# A nanobody against acetoacetate decarboxylase, mutant by mutant

Our target is an acetoacetate decarboxylase from Micromonosporaceae. The site we will look at brings together helices, strands and loops, with a mix of charged and hydrophobic side chains.

Here is the target: MPVLDPPELTATGSPLPSVRALVEERIIFNYRLPADHLERLLPVAWLTPQLVNGDAVASVCVLRLSKVTAGPVPSLFGVRSVSAARRYGVLDQRSGGRPAVFVTERTTNSALGSLFTGAGFSAQHEHLSATISRDDESFVVALGNDHFNGRAVPAQRWSSSLFPTPGDFSAFLAGGIRSYGTSRYEGQLTVLDLRKEDNGYEPLAAREVRGSLVQPWLDAGAVLDSVARTTNATYRWTYHGLTRRP

And here is our starting nanobody: QVQLVESGGGLVQAGGSLRLSCAASGRFFRIYKMGWYRQAPGKQRELVAAISRNGDTLYGDFVKGRFTISRGNAKNTVYLQMNSLSVEDTAVYYCAAYPEGLWLRYLRREERWLYWGQGTQVTVSS

Backbone model:
């Protein structure tokens, strides 16, 4: 796994420690998004859409976390949270077209979690109720009252226009180590690296998916492509600070 | 999917005032950044004002404190109060909307906005 910590990729350093968590489960709702729509969303010229079969990829990612800790703090003292992000696959043209992620929204149900993933990194985020639960055979995701509601059930087969196999999906995700997010400081993006140790993804079939997080995509012609779930992963986030002012 | 309808345009004498309104359709008005652009004959479309979902504002340089953008989220409406109008303010005024977390300054470029109204004519007489 390459380390992306050259000085020219960060505008200002941050003394914040790495954040670790057990990912008890992660559910990802993937959409095919028109490429020109994503081009108009990107805040800088050096980020471009990462196309798969001509489409951009946009996702709502929801994670149920435990043992969330920072720096030398032992996992025994870690906290629990449910967090979500609205993510876009991009290419980082300042790093030779390397895959990356652009994040426009971060949501958490934990004030402590928001310090490690949101306001503490000068990122834009929202503190909302957030749950992942079971209702008979269904996995039910709810963020706020009307922000996002997703219901999905186990699927017998992997079915995706973006990703012909689960391996193709896993490879796409593995390329997204670096994420760039909007911040409170105009013109400056947060720089966050994610190291993942996970067990691959199982397919889900969507039953109902709606909310303000995804409606702008639907209005622009996006189509829900696939829903996938993983369990018992270990993630580590390293915050590198902000990009330089343009 | 989001429809924008401007109103409040018309003829006004120089030095006068007008208030433009833009009614938006759609379930999620509260998440949209809203803006006003204008286009005079033979000129390029230019930003008049923009407002974020939390009330932050940005104005074109020519506004110089004469115009105020505001929003009424309960009424799904954005407003432009225009005071101290001059003949140079004569133009078609367009409402625009953008649903993402992009900073307002990056929305100065008209091609970034997703939805546009049909426009309302403002004419300022000598």
């Amino acid at each position: 796994m390459p380390v992306l910590d050259p000085p020219e990729l960060t505008a200002t350093g941050s003394p914040l420690p790495s954040v670790r968590a057990l990912v008890e489960e992660r559910i990802i709702f993937n959409y095919r998004l028109p490429a020109d729509h994503l081009e108009r969303l990107l805040p800088v010229a050096w980020l471009t859409p990462q196309l798969v079969n001509g489409d951009a990829v946009a996702s709502v990612c929801v994670l149920r976390l435990s043992k969330v800790t920072a720096g030398p703090v032992p996992s025994l003292f870690g906290v629990r949270s449910v967090s979500a992000a609205r993510r876009y696959g991009v290419l980082d043209q300042r790093s030779g077209g390397r895959p990356a992620v652009f994040v426009t929204e971060r949501t958490t149900n934990s004030a402590l979690g928001s310090l490690f993933t949101g306001a503490g990194f000068s990122a834009q985020h929202e503190h909302l109720s957030a749950t992942i639960s079971r209702d008979d055979e269904s996995f039910v995701v709810a963020l706020g009252n009307d922000h996002f509601n997703g219901r999905a059930v186990p699927a017998q087969r992997w079915s995706s226009s973006l990703f012909p196999t689960p391996g193709d999906f896993s490879a796409f995700l593995a390329g997204g180590i670096r994420s760039y997010g909007t911040s409170r400081y105009e013109g400056q993006l947060t720089v966050l690296d994610l190291r993942k140790e996970d067990n691959g993804y199982e397919p889900l079939a969507a039953r109902e998916v709606r909310g303000s997080l995804v409606q702008p995509w639907l209005d622009a012609g996006a189509v829900l492509d696939s829903v996938a779930r993983t369990t018992n992963a270990t993630y580590r986030w390293t915050y590198h600070g902000l990009t330089r002012r343009p | 999917q989001v429809q924008l309808v401007e109103s409040g345009g018309g003829l006004v004498q120089a030095g006068g005032s007008l208030r433009l309104s833009c009614a938006a359709s759609g379930r999620f008005f509260r998440i949209y950044k809203m803006g006003w652009y204008r286009q005079a004959p033979g000129k390029q479309r230019e930003l008049v004002a923009a407002i974020s979902r939390n009330g932050d504002t940005l104005y074109g340089d020519f506004v110089k404190g004469r115009f105020t953008i505001s929003r009424g989220n309960a009424k799904n409406t954005v407003y432009l109060q225009m005071n101290s109008l001059s003949v140079e303010d004569t133009a078609v005024y367009y409402c625009a909307a953008y649903p993402e977390g992009l900073w307002l300054r990056y929305l100065r470029r008209e091609e970034r906005w997703l939805y546009w109204g049909q426009g309302t004519q403002v004419t300022v007489s000598s």

Every structure and outcome you will see is predicted by a model, and no binding has been measured. Residues are numbered sequentially along each chain, without an antibody numbering scheme. Mutations are always in the binder, and each mutant is built on, and compared with, the current lead.

## 1. P99S/R105N

We begin in CDR3 with P99S/R105N, which ranks higher than the start and becomes the current lead. The starting nanobody cannot be placed reliably on the target, but this one can. S99 brushes target R86 and P216, while N105 hydrogen-bonds to the backbone of target R184. Removing proline may free the loop, and removing arginine may ease repulsion near R184, but we cannot separate their effects.

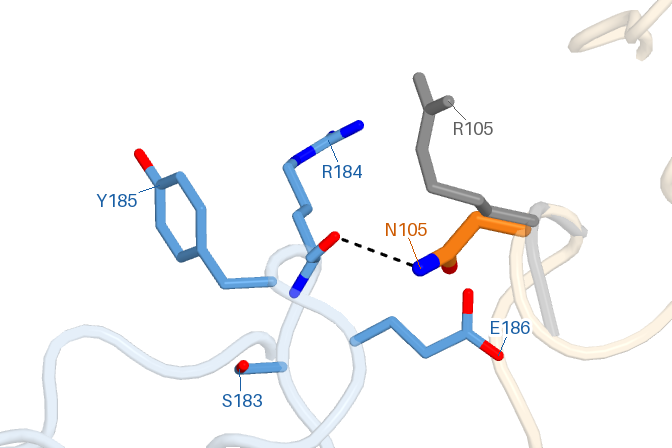
R105N beside target S183 to E186, with the old binder laid onto the new pose, the old side chain gray, the new one orange and the target blue. These views use one predicted model apiece and draw its polar contacts as dashes; the text counts only contacts that most of the models share.

## 2. L114T

With L114T in CDR3, predicted affinity is about the same, so we keep leucine. It lightly touches target H37, R40 and P216, whereas the smaller threonine reaches only P216. Elsewhere, binder L102 settles against target P43 and binder R112 hydrogen-bonds to the backbone of target L41, perhaps in compensation.

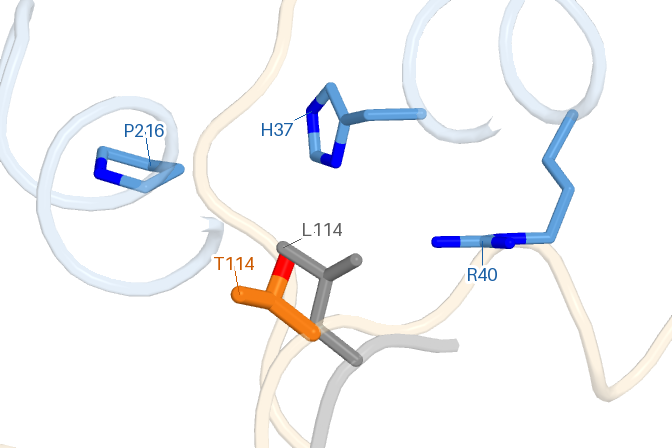
L114T with target H37, R40 and P216.

## 3. R30K/E111Q

R30K/E111Q ranks about level with the current lead and is set aside. In CDR1, lysine loses the arginine's faint contact with target N145. In CDR3, E111 only grazes target R40, while Q111 hydrogen-bonds to it through its own backbone. Binder R112 gains a bond to the R40 backbone, and binder W103 loses its bond to target T182. These exchanges seem to balance.

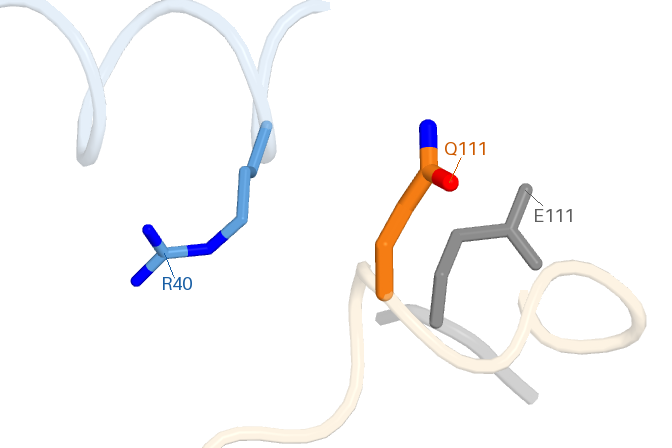
E111Q with target R40.

## 4. E100R/G101D

Computed binding goes down with E100R/G101D in CDR3, and the current lead stays. Binder E100 forms a salt bridge with target R86, hydrogen-bonds to H37 and Y88, and rests against L41. Binder G101 skims target R86, T104 and T182. After mutation, the model finds no dependable pose. An arginine facing R86 would plausibly be repelled, though the aspartate may contribute too.

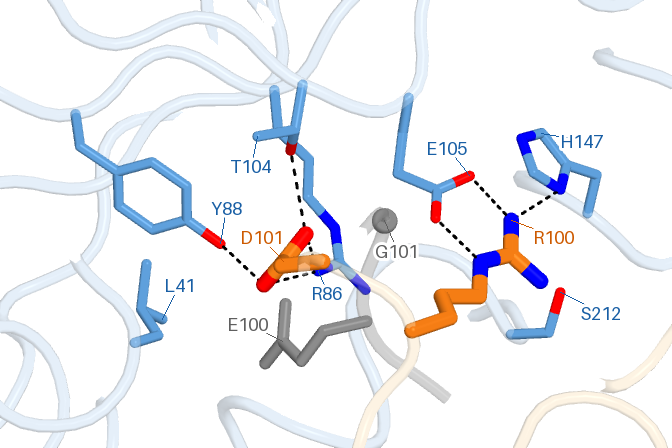
E100R/G101D amid target residues including L41, R86, Y88 and T104.

## 5. S99T

S99T leaves predicted affinity essentially unchanged, and serine stays. Threonine adds a methyl group and sits against target P216, where serine makes only glancing contact with R86 and P216. The closer fit brings no evident benefit.

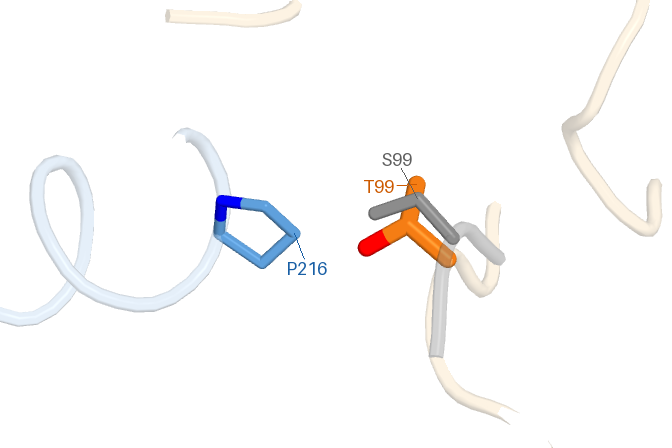
S99T with target P216.

## 6. S99L/W103D

S99L/W103D ranks lower and is dropped. In the current lead, S99 makes light contact, while W103, also in CDR3, lies across target Q124, T182, S183 and R184 and hydrogen-bonds to T182. The mutant's placement is uncertain. Leucine may crowd the space by target P216, or aspartate may be costly to bury where the ring sits.

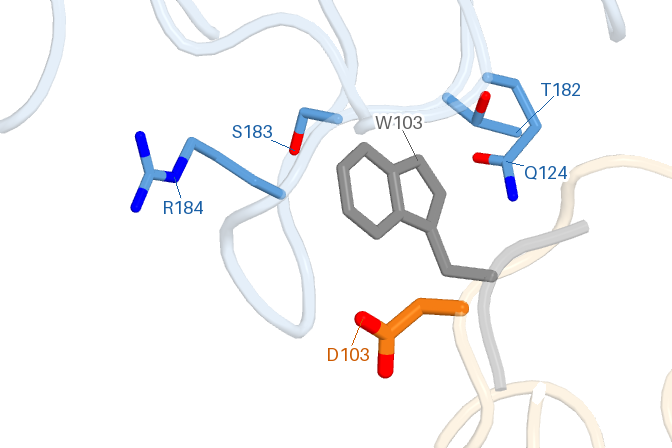
W103D with target Q124, T182, S183 and R184.

## 7. L102V

Predicted affinity is higher with L102V in CDR3, so we carry it forward. Leucine leans on target L41, while the shorter valine just reaches T182.

Now notice its neighbours. Binder E100 gains packing and a hydrogen bond with target T104, giving up its bond to H37. Binder W103 moves its hydrogen bond from target T182 to the S183 backbone, and binder N105 loses its bond to target R184. The smaller side chain probably helps by letting the loop settle differently.

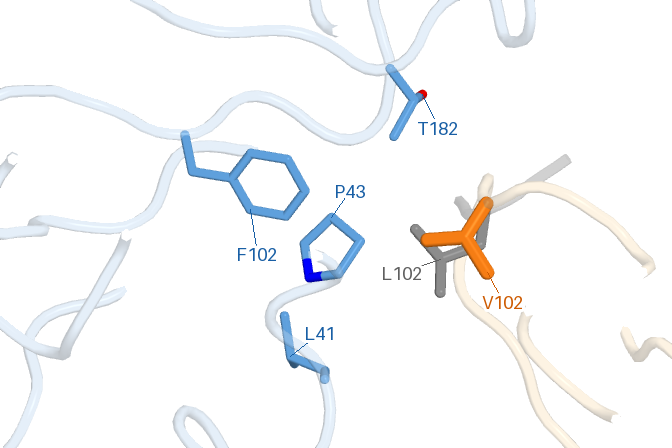
L102V with target L41, P43, F102 and T182.

## 8. R53T/Y115L

For R53T/Y115L, computed binding goes down, and we keep neither mutation. In CDR2, threonine cannot maintain the salt bridge from R53 to target E126. In CDR3, leucine loses the tyrosine's light contact with target P216 and D219. Binder E100 also stops packing against target T104. Any of these losses could matter.

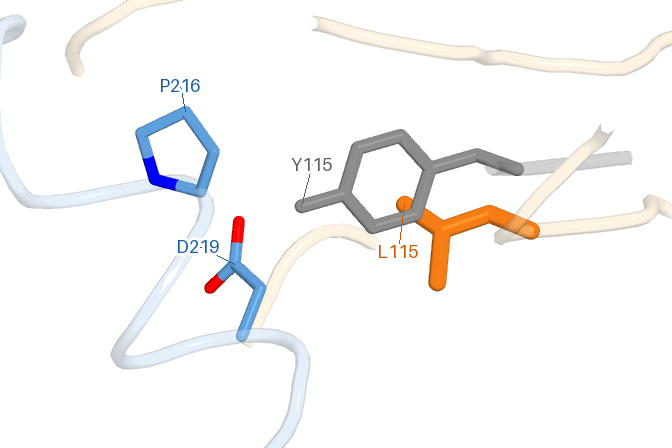
Y115L with target P216 and D219.

## 9. V102I/Y115S

V102I/Y115S ranks lower, leaving the current lead in place. Isoleucine trades valine's slight touch on target T182 for packing against P43, while serine loses the tyrosine's contact with target P216 and D219. Replacing Y115 again accompanies a decline, hinting that its ring is useful, although extra bulk at 102 could also be responsible.

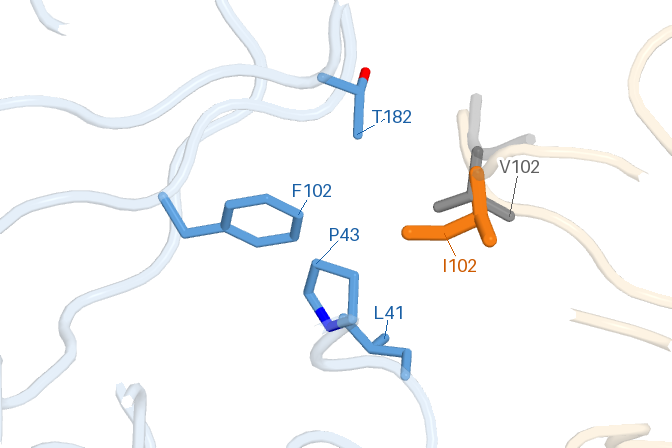
V102I with target L41, P43, F102 and T182.

## 10. W103S/N105K

Computed binding holds roughly steady with W103S/N105K, which we do not carry forward. Serine gives up the tryptophan's packing against target S183 and R184, along with its bond to the S183 backbone. Lysine rests against target E186, as asparagine does, and binder R53 loses its salt bridge to target E126. So the large ring appears dispensable, unless a positive charge near E186 masks its loss.

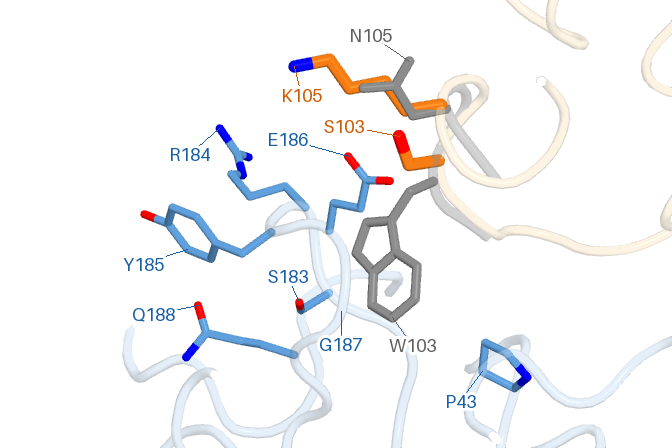
W103S/N105K with target P43 and S183 to Q188.

## 11. R53S/Y115R

Predicted affinity is far lower for R53S/Y115R, and we discard it. Binder R53 normally pairs with target E126, and binder Y115 grazes target P216 and D219, but this mutant has no reliable pose. The previous mutant loses the same salt bridge without a decline, so suspicion leans toward position 115, although neither mutation is tested alone.

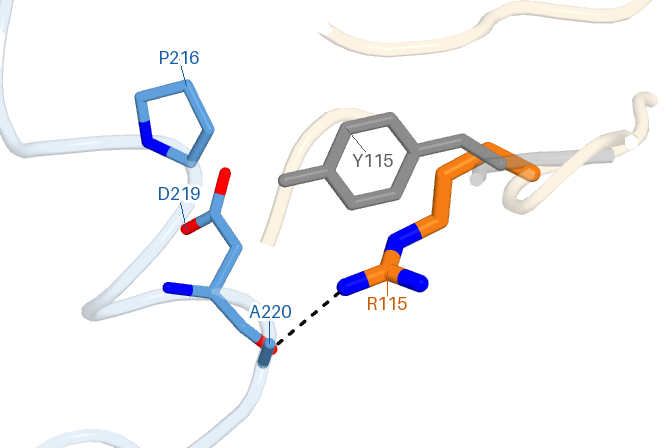
Y115R with target P216, D219 and A220.

## 12. E100I/R112I

E100I/R112I ranks far lower and is rejected. Isoleucine can reproduce neither the salt bridge from E100 to target R86 nor its hydrogen bonds to Y88 and T104. Further along CDR3, we also remove the arginine that bonds to the backbone of target L42. The model no longer settles on a pose, plausibly because hydrophobic side chains leave these polar partners unsatisfied.

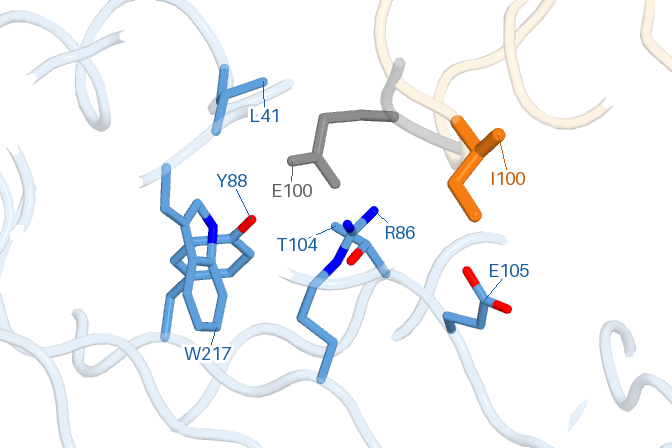
E100I amid target residues including L41, R86, Y88 and T104.

## 13. E100S/G101L

Computed binding goes down sharply with E100S/G101L, so the current lead stands. Placement is again uncertain. Serine is uncharged and probably too short to replace glutamate at target R86, while leucine may disturb the bond from the G101 backbone to target T182. Every mutant lacking E100 has fallen behind, though each carries a second mutation.

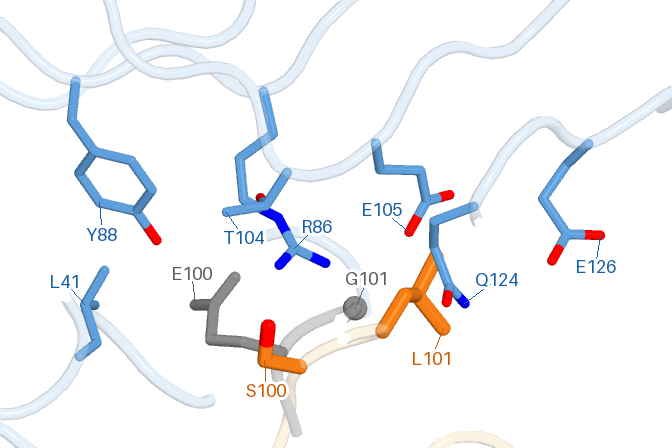
E100S/G101L laid onto the earlier design's pose, with target residues including R86, Y88, T104 and Q124.

## 14. Y98L

With Y98L in CDR3, predicted affinity is much lower, and we retain tyrosine. Y98 lies against target L41, and leucine in its place leaves no trustworthy pose. Here the loss belongs to a single mutation. Hydrophobicity alone seems insufficient, so the ring's shape or its hydroxyl may be needed.

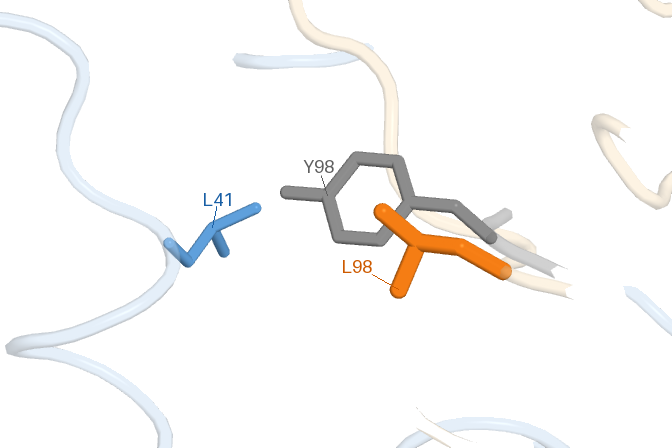
Y98L with target L41.

## 15. G101N/W103V

G101N/W103V ranks far higher and becomes the current lead. Asparagine keeps the hydrogen bond that glycine's backbone makes to target T182. Valine nestles against target R184 and E186, replacing the tryptophan's hold on S183 and R184. In CDR1, Y32 gains packing against target P216. Meanwhile, binder R53 parts from target E126, and binder E100 no longer packs against target T104.

A compact side chain at 103 may fit this target loop better, but the contacts do not fully explain so large a gain, and the credit belongs to the pair.

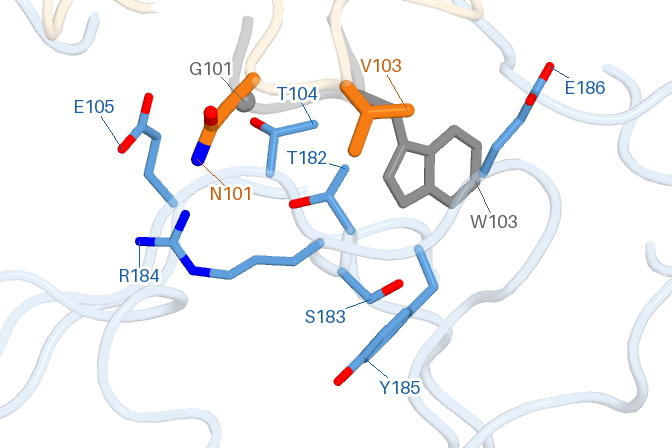
G101N/W103V with target T104, E105 and T182 to E186.

## 16. W113S

W113S in CDR3 sends computed binding steeply down, and tryptophan stays. W113 hydrogen-bonds through its backbone to target R40, whereas the mutant cannot be placed with confidence. Serine has the same backbone, so that contact does not explain the loss. Perhaps the ring supports the shape of CDR3.

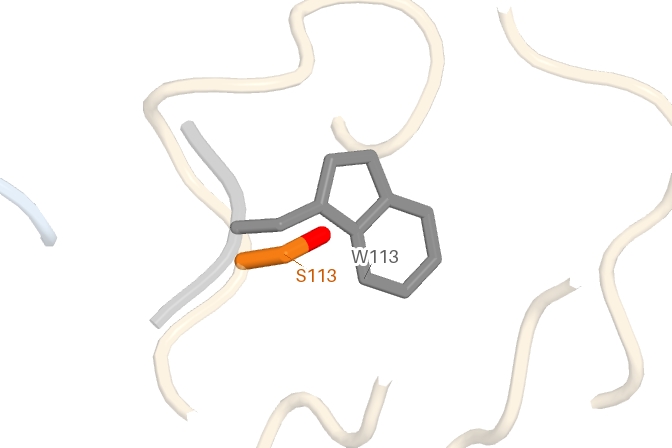
W113S, with no target residue near enough to be drawn.

## What this target asks of a binder

The best design overall is mutant 15, which carries P99S/G101N/L102V/W103V/R105N. It ranks far higher than the start, and its interface is predicted with confidence.

Here is its sequence: QVQLVESGGGLVQAGGSLRLSCAASGRFFRIYKMGWYRQAPGKQRELVAAISRNGDTLYGDFVKGRFTISRGNAKNTVYLQMNSLSVEDTAVYYCAAYSENVVLNYLRREERWLYWGQGTQVTVSS

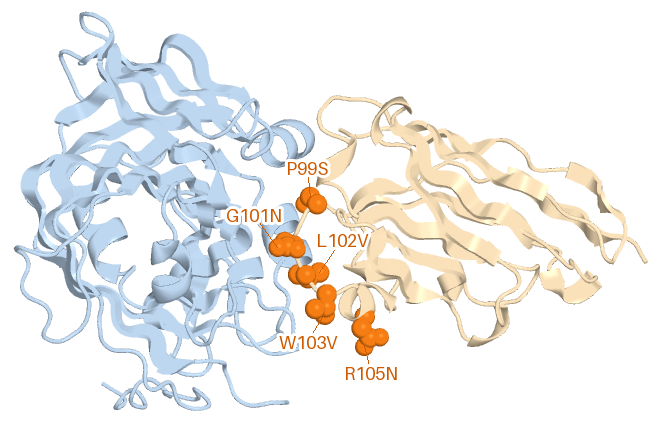
The whole final complex, with the target pale blue, the binder pale orange and side chains that differ from the start as orange spheres.

The predictions favor an interface centred on CDR3. They favor glutamate at 100, paired with target R86 and hydrogen-bonded to Y88 and T104. They also favor tyrosine at 98, which in this design both packs against target L41 and bonds to its backbone, and tryptophan at 113.

Around these, modest side chains fare well: serine or threonine at 99 beside target P216, valine at 102, and asparagine at 101 together with valine at 103 along the target's T182 to E186 loop. Asparagine at 105 hydrogen-bonds to target E186. Outside CDR3, binder F28, I31 and Y32 cover the target surface around S212 and P216, and binder R53 now pairs with target E105.

The predictions argue most directly against leucine at 98 and serine at 113. On the less certain evidence of paired mutations, they also discourage replacing E100 or Y115, and combining leucine at 99 with aspartate at 103.